The target was Hcp, the bacterial protein that forms the tube of the type VI secretion system. The binding site covered a set of β-strands and their neighbouring loops, and the starting design was a helical minibinder of 93 residues. All structures and outcomes here were computed, and none was measured.

Target sequence: MAMKVFIKVKDMPGSSTESGREEWSEVRGFSHEMVYPFDMQDMSGTSEPKHGAVKIWKAIDKASPKIYEALAKKSKVGEIDIEFERDNPNDGKTEVYYTIHLEDCRVIYARPHIPTTAEKNEQSLPHMDEVGYAYRKINWTWKSGGQVPTTFDFDDPNS

Starting binder, which served as the initial baseline: SAEEFLENLRRAVRELAKDPRLARHARDLLASPLANDPYNLAAGLINLVPGPSERFYDLLEDLIAAMEAGDPERAERVARELIEEIKRIRARQ

Here is the predicted structure of the unmutated complex.
């Protein structure tokens, strides 16, 4: 009953064959840091939160060569959608309960990982990509029982 | 070393601190936990630069690539070019 997470990067179809998730990639790990700097002298926040990269871990799949191409060619990545699924607590059906949408993105690193020098089948780790994305615009939306969206745009932070 | 590559990125963020409108934001980024990870610091730098140019992204991605390759001389050279591009971006503001 692990929570499933899927990512879709515009024009970079993944390998998922799950019904309703064709051409997505399943996310096996997700990390995103944002910190609110605190001014020790003033004891108040006069600065905006600082955003780290969106970091994802997924199996190497057919999106991977296009991700590596974008990194090698330093190409802009348009839109990225990340969707978080769970079993709905009321009816047990799969629902998307949380989403992240990124715009004006770049791949800032991609680190394919495979077991090094290991000969034993005890190396059970799949062949994985770790990929970091930077963005200029982000939208978070809670979708269960109604929608609660929040957007931040570095090109229009006072909107 | 990872510390050397982090210092190259920190130097670029310090160039933004010379702009009075950005100085507090740049100092806050450097003081934050994000500054201890080169990928988070790079993302923070991208977000802090006003209207990043294509050349800015090219140079930043080259700096990260030099870090991944373990090539400190390339990283230093690219970092100097990145700082010059940041200066050009600031001058247009």
């Amino acid at each position: 009953m692990a929570m499933k997470v899927f990512i879709k990067v515009k024009d970079m179809p993944g390998s998922s064959t799950e019904s309703g998730r064709e051409e997505w990639s399943e996310v096996r790990g997700f990390s995103h840091e944002m910190v609110y700097p605190f001014d020790m002298q003033d004891m108040s926040g006069t600065s905006e939160p600082k955003h780290g990269a969106v970091k994802i871990w997924k199996a190497i799949d057919k999106a991977s060569p296009k991700i590596y191409e974008a990194l090698a060619k330093k190409s802009k990545v348009g839109e990225i959608d990340i969707e978080f699924e769970r079993d709905n607590p009321n009816d047990g059906k799969t629902e998307v309960y949380y989403t992240i949408h990124l715009e004006d993105c770049r791949v800032i690193y991609a680190r394919p990982h495979i077991p090094t020098t290991a000969e034993k089948n005890e190396q059970s780790l799949p062949h994985m990509d770790e990929v970091g994305y930077a963005y200029r615009k982000i939208n978070w939306t809670w979708k269960s029982g109604g929608q609660v969206p929040t957007t931040f745009d570095f090109d229009d932070p006072n909107s | 070393s990872a510390e050397e590559f982090l210092e190259n990125l920190r130097r670029a963020v310090r160039e933004l601190a010379k702009d009075p409108r950005l100085a507090r934001h740049a100092r806050d980024l450097l003081a934050s936990p994000l500054a201890n990870d080169p990928y988070n610091l790079a993302a923070g730098l991208i977000n802090l630069v006003p209207g990043p140019s294509e050349r800015f992204y090219d140079l930043l991605e080259d700096l990260i690539a030099a870090m991944e390759a373990g090539d400190p001389e390339r990283a230093e050279r690219v970092a100097r070019e990145l700082i010059e591009e940041i200066k050009r971006i600031r001058a247009r503001q």

## Trial 1: L34F

Binder L34 sat in a loop, against target E33, V35, K50, H51 and G52. Predicted binding worsened with L34F. The phenylalanine kept those neighbours and added target M34, while binder H25 switched to its backbone to hydrogen-bond with target K50. The ring may have been too bulky for a space that suited leucine.

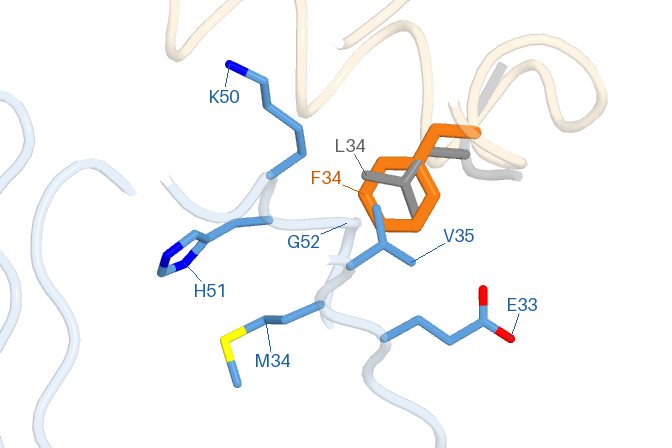
L34F among target E33, M34, V35 and K50 to G52, with the old side chain gray, the new one orange and target residues blue. Each close-up shows one of several predicted models, with close polar atoms joined by dashes; the discussion ignores those that don't recur across predictions.

## Trial 2: I64M

In binder helix 4, I64 rested on target I108. All told, the I64M variant was predicted to bind about the same, and the baseline stood. Methionine also met I108, apparently supplying an equivalent hydrophobic contact.

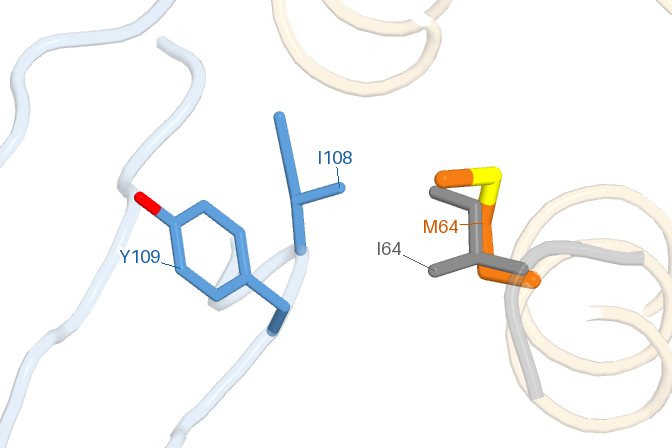
I64M beside target I108 and Y109.

## Trial 3: E54W

Binder E54, also in helix 4, formed a salt bridge with target R106. Once E54W was in the sequence, expected affinity was far lower. The variant could not be placed reliably on the target, leaving its contacts unknown. Loss of the charge pair, the bulk of tryptophan, or both could have been responsible.

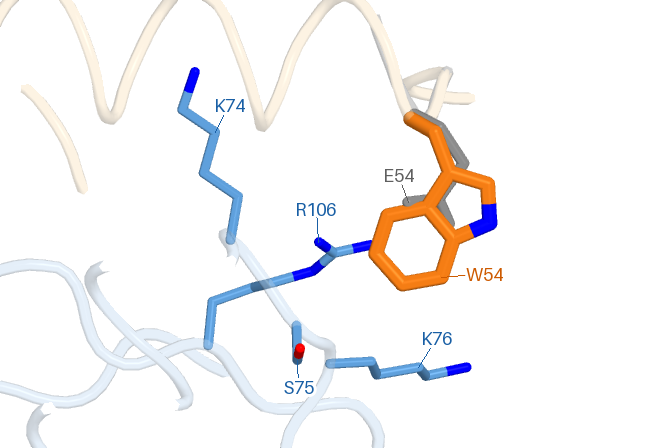
E54W laid onto the earlier design's pose, near target K74, S75, K76 and R106.

## Trial 4: A43I

A43, in binder helix 3, lay against target G52 and A53. After A43I, the binder was predicted to bind much more loosely, and no dependable model of the complex emerged. Small residues facing each other let backbones approach closely, so a branched side chain probably had no room.

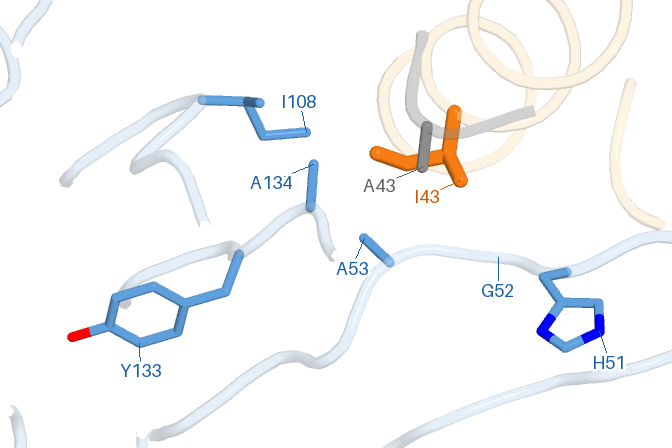
A43I with target H51, G52, A53, I108, Y133 and A134.

## Trial 5: Y57D

Binder Y57 leaned on target R106 from helix 4. In short, the prediction for Y57D was far worse, and the bound arrangement was uncertain. Although aspartate can pair with arginine, it likely could not replace the reach and broad packing surface of the tyrosine ring.

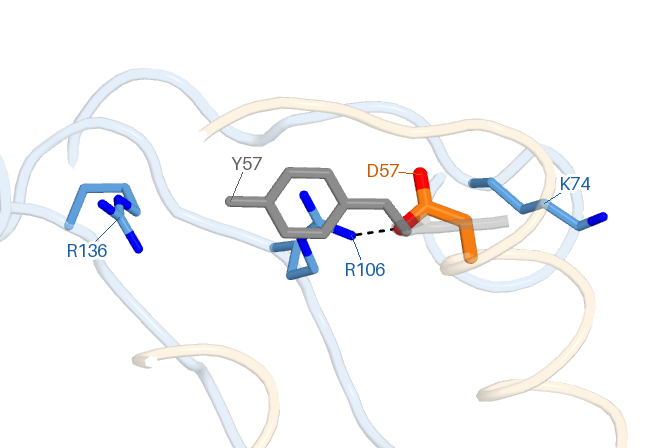
Y57D near target K74, R106 and R136.

## Trial 6: N47H

In helix 3, binder N47 touched target F154 and hydrogen-bonded through its backbone to target R136. Modelled binding held with N47H, and the substitution was not kept. Histidine contacted target H51 and F154 and bonded to the backbone of target Y135. Elsewhere, binder D28 replaced binder R24 as the hydrogen-bond partner of target T46, and the backbone of binder V49 lost its bond to R136. The gains and losses may have cancelled.

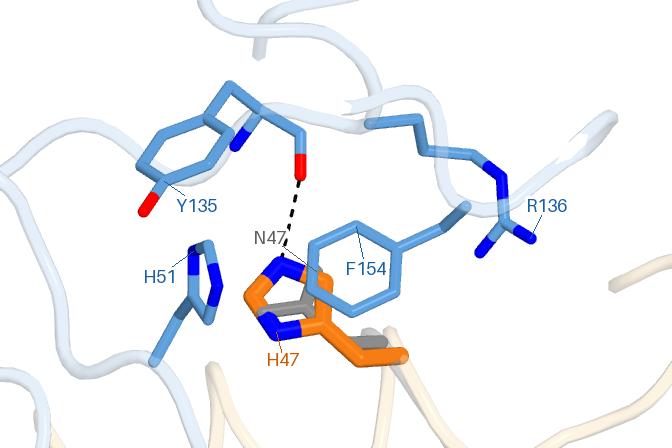
N47H with target H51, Y135, R136 and F154.

## Trial 7: L34Y

Tyrosine replaced binder L34, the loop residue nestled among target E33, V35 and K50 to G52. Overall, the L34Y variant was computed to bind far more weakly, with no trustworthy placement on the target. As with phenylalanine, the ring probably crowded the site, and burying a hydroxyl may have added to the cost.

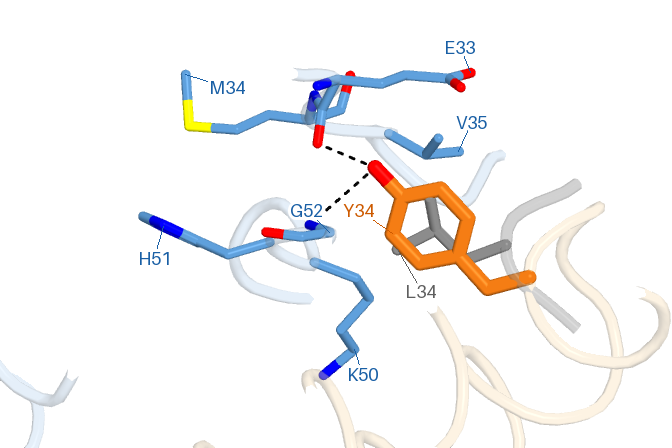
L34Y among target E33, M34, V35 and K50 to G52.

## Trial 8: P52Q

Binder P52, in the loop between helices 3 and 4, pressed against target R136. With P52Q in place, predicted affinity was lower. Glutamine only grazed target R136 and D155, and the hydrogen bond from the backbone of binder V49 to R136 disappeared. The rigid proline may have both supported the arginine and held the loop in shape.

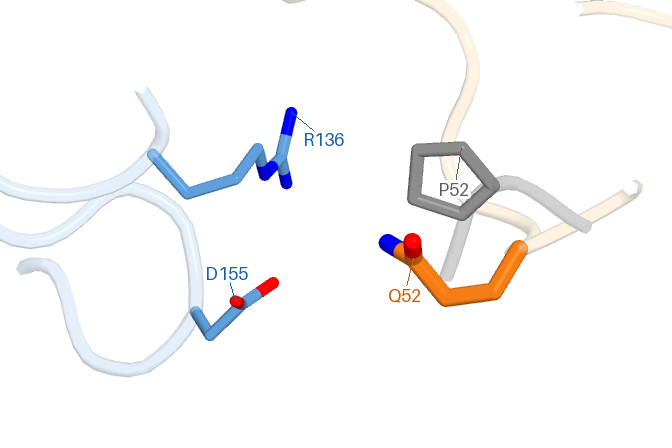
P52Q near target R136 and D155.

## Trial 9: Y39E

Y39, in binder helix 3, lay across target Y109 and R111 and hydrogen-bonded to the latter. After Y39E, the binder was expected to bind more loosely. Glutamate touched target K55, I108 and Y109 and formed a salt bridge with R111, but it also came close to the negative charge of target E130. Binder E68 lost its own salt bridge to R111, and hydrogen bonds from binder N40 to target E33 and from binder V49 to target R136 were lost too. The new charge pair seemingly displaced an existing one while adding repulsion.

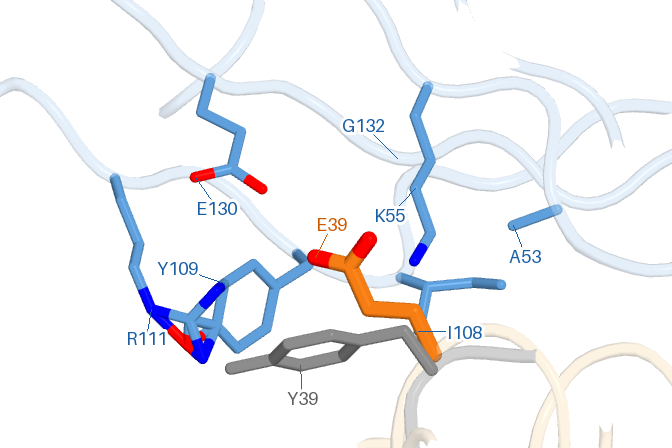
Y39E with target K55, I108, Y109, R111 and E130.

## Trial 10: N47Q

This substitution lengthened binder N47, the helix 3 residue that touched target F154 and bonded through its backbone to target R136. In a word, the prediction for N47Q was better, and the variant became the baseline. Glutamine stayed against F154 and hydrogen-bonded to the backbone of target Y135. Histidine had made that bond without a net benefit, so the advantage of the more flexible glutamine may have been that it reached Y135 without costing contacts elsewhere.

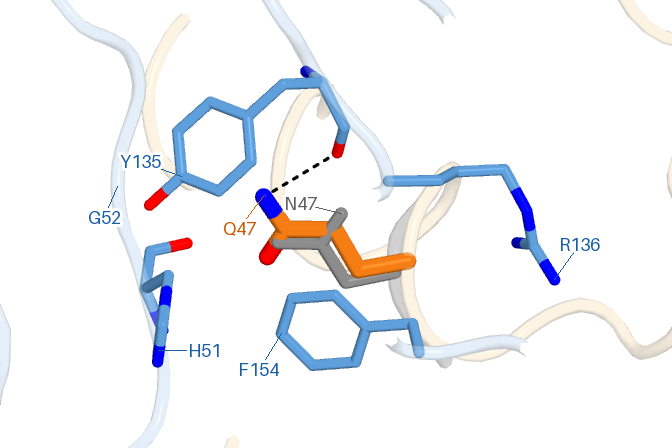
N47Q with target H51, G52, Y135, R136 and F154.

## Trial 11: L34F

In the baseline carrying N47Q, binder L34 still met target E33, V35 and K50 to G52. Computed binding worsened sharply with L34F. Phenylalanine touched the same residues, and binder H25 gained a backbone hydrogen bond to target K50. Crowding remained plausible, but the contacts did not explain the size of the drop.

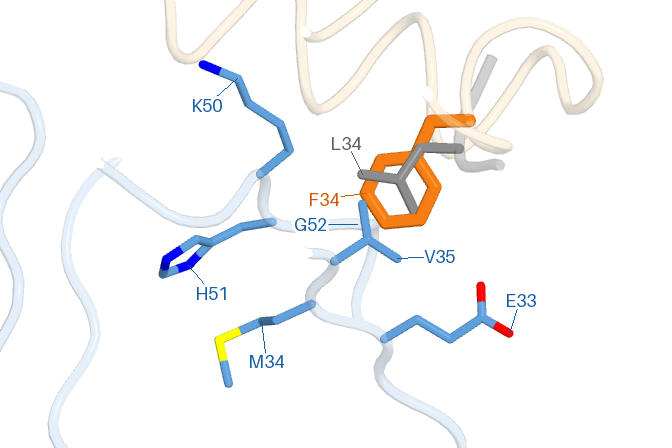
L34F beside target E33, M34, V35 and K50 to G52.

## Trial 12: I46W

Binder I46, in helix 3, engaged target R136 through both packing and a backbone hydrogen bond. On balance, the I46W variant was predicted to bind more weakly. Tryptophan preserved both interactions and also reached target R106, A134 and Y135. The contacts alone did not account for the loss, though the large ring may have been a strained fit between the arginines.

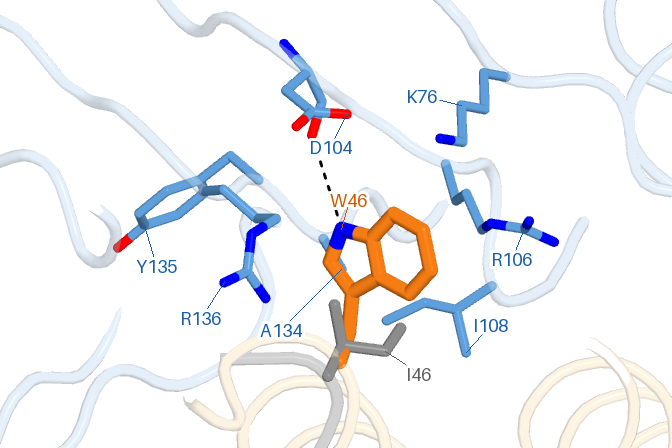
I46W with target R106, I108, A134, Y135 and R136.

## Trial 13: L34R

Arginine replaced binder L34 in its loop position against target E33, V35 and K50 to G52. Once L34R was introduced, modelled affinity was far lower, and no convincing bound structure was found. A long, charged side chain probably fitted poorly in this snug spot beside K50, even with the acidic E33 nearby.

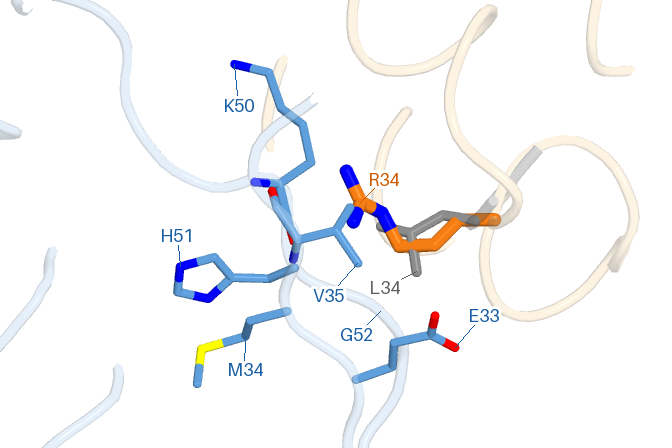
L34R laid onto the earlier design's pose, among target E33, M34, V35 and K50 to G52.

## Trial 14: E61Y

Binder E61, in helix 4, rested against target K74. After E61Y, the binder was predicted to bind tighter, and the substitution joined N47Q in the baseline. Tyrosine spread across target L71, K74, R106 and V107 and hydrogen-bonded to the V107 backbone, while binder D58 gained a salt bridge with K74. The ring likely covered surface that glutamate had left unused, with neighbouring acidic residues still available to pair with the lysine.

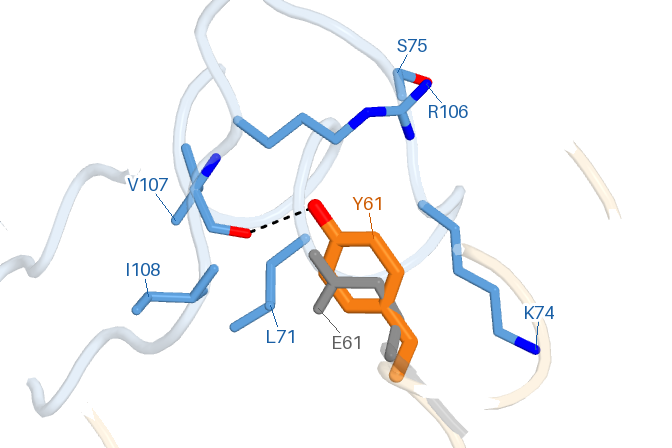
E61Y with target L71, K74, S75, R106, V107 and I108.

## Trial 15: L34F

With N47Q/E61Y as the baseline, binder L34 remained in contact with target E33, V35 and K50 to G52. Predicted binding worsened with L34F. The contacts were unchanged, and the substitutions elsewhere had apparently not made room for a ring here.

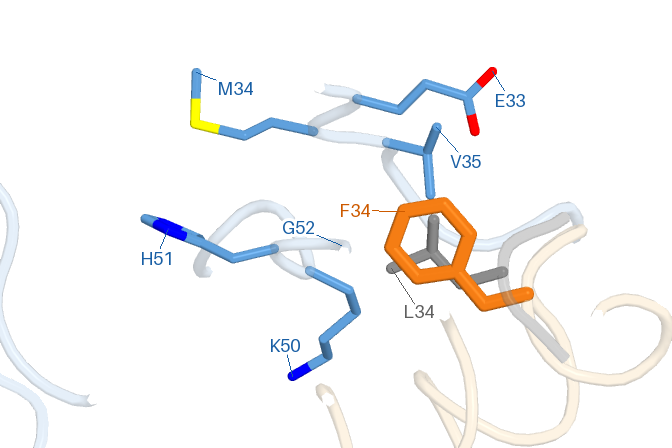
L34F against target E33, M34, V35 and K50 to G52.

## Trial 16: R77E

R77, in binder helix 5, had no consistent contact with the target. All told, the R77E variant was expected to bind no differently, and it was not carried forward. Glutamate made no lasting contact either, so the charge reversal was probably too remote to matter.

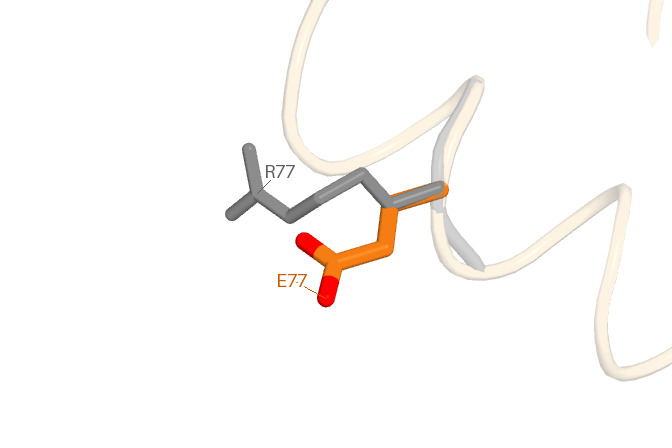
R77E, with no target residue close enough to be drawn.

## Trial 17: R24H

In the baseline, binder R24 of helix 2 only brushed target T46 and S47. Once R24H was in the sequence, predicted affinity was essentially unchanged, and the baseline stood. Histidine made only a glancing contact with target G45, suggesting that this peripheral position contributed little.

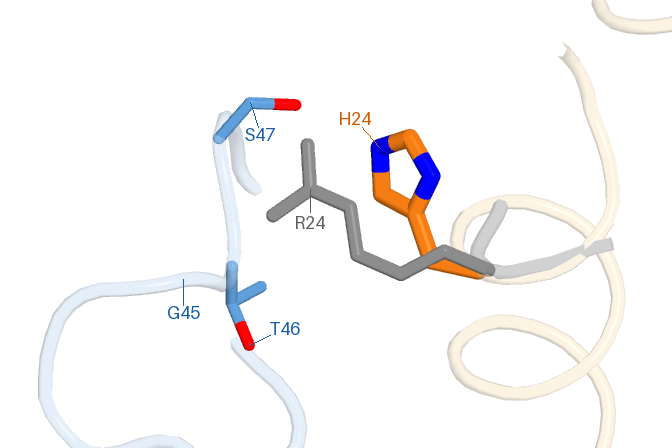
R24H near target G45, T46 and S47.

## The resulting design and the target's preferences

The best design was N47Q/E61Y. It was predicted to bind far better than the starting binder, and its interface was modelled with confidence.

Final binder sequence: SAEEFLENLRRAVRELAKDPRLARHARDLLASPLANDPYNLAAGLIQLVPGPSERFYDLLYDLIAAMEAGDPERAERVARELIEEIKRIRARQ

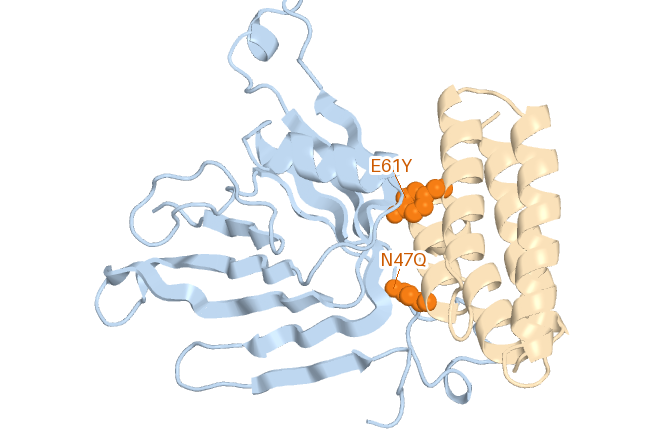
The whole final complex, with the target pale blue, the binder pale orange and the N47Q/E61Y side chains as orange spheres.

The predictions favored an interface carried by binder helices 3 and 4 and the adjoining loops. Both gains came from side chains that combined packing with a hydrogen bond to the target backbone while sparing contacts elsewhere: glutamine at binder position 47, by target Y135 and F154, and tyrosine at position 61, by target L71 and V107.

Against the target loop around G52, the models favored a close aliphatic fit, with leucine at binder position 34 and alanine at 43. The target's arginines were best served by binder Y39 at R111, by E54 and Y57 at R106, and by I46 and P52 at R136. Binder D37, D58, D62 and E68 also formed salt bridges with this basic surface, although none was tested by substitution. Binder positions 24, 64 and 77 tolerated the replacements tried.

The predictions disfavored aromatic residues or arginine at binder position 34, added bulk at 43 or 46, and acidic residues in place of the tyrosines at 39 and 57. They also went against trading P52 for glutamine or E54 for tryptophan. Touching more of the target was not enough by itself to improve predicted binding.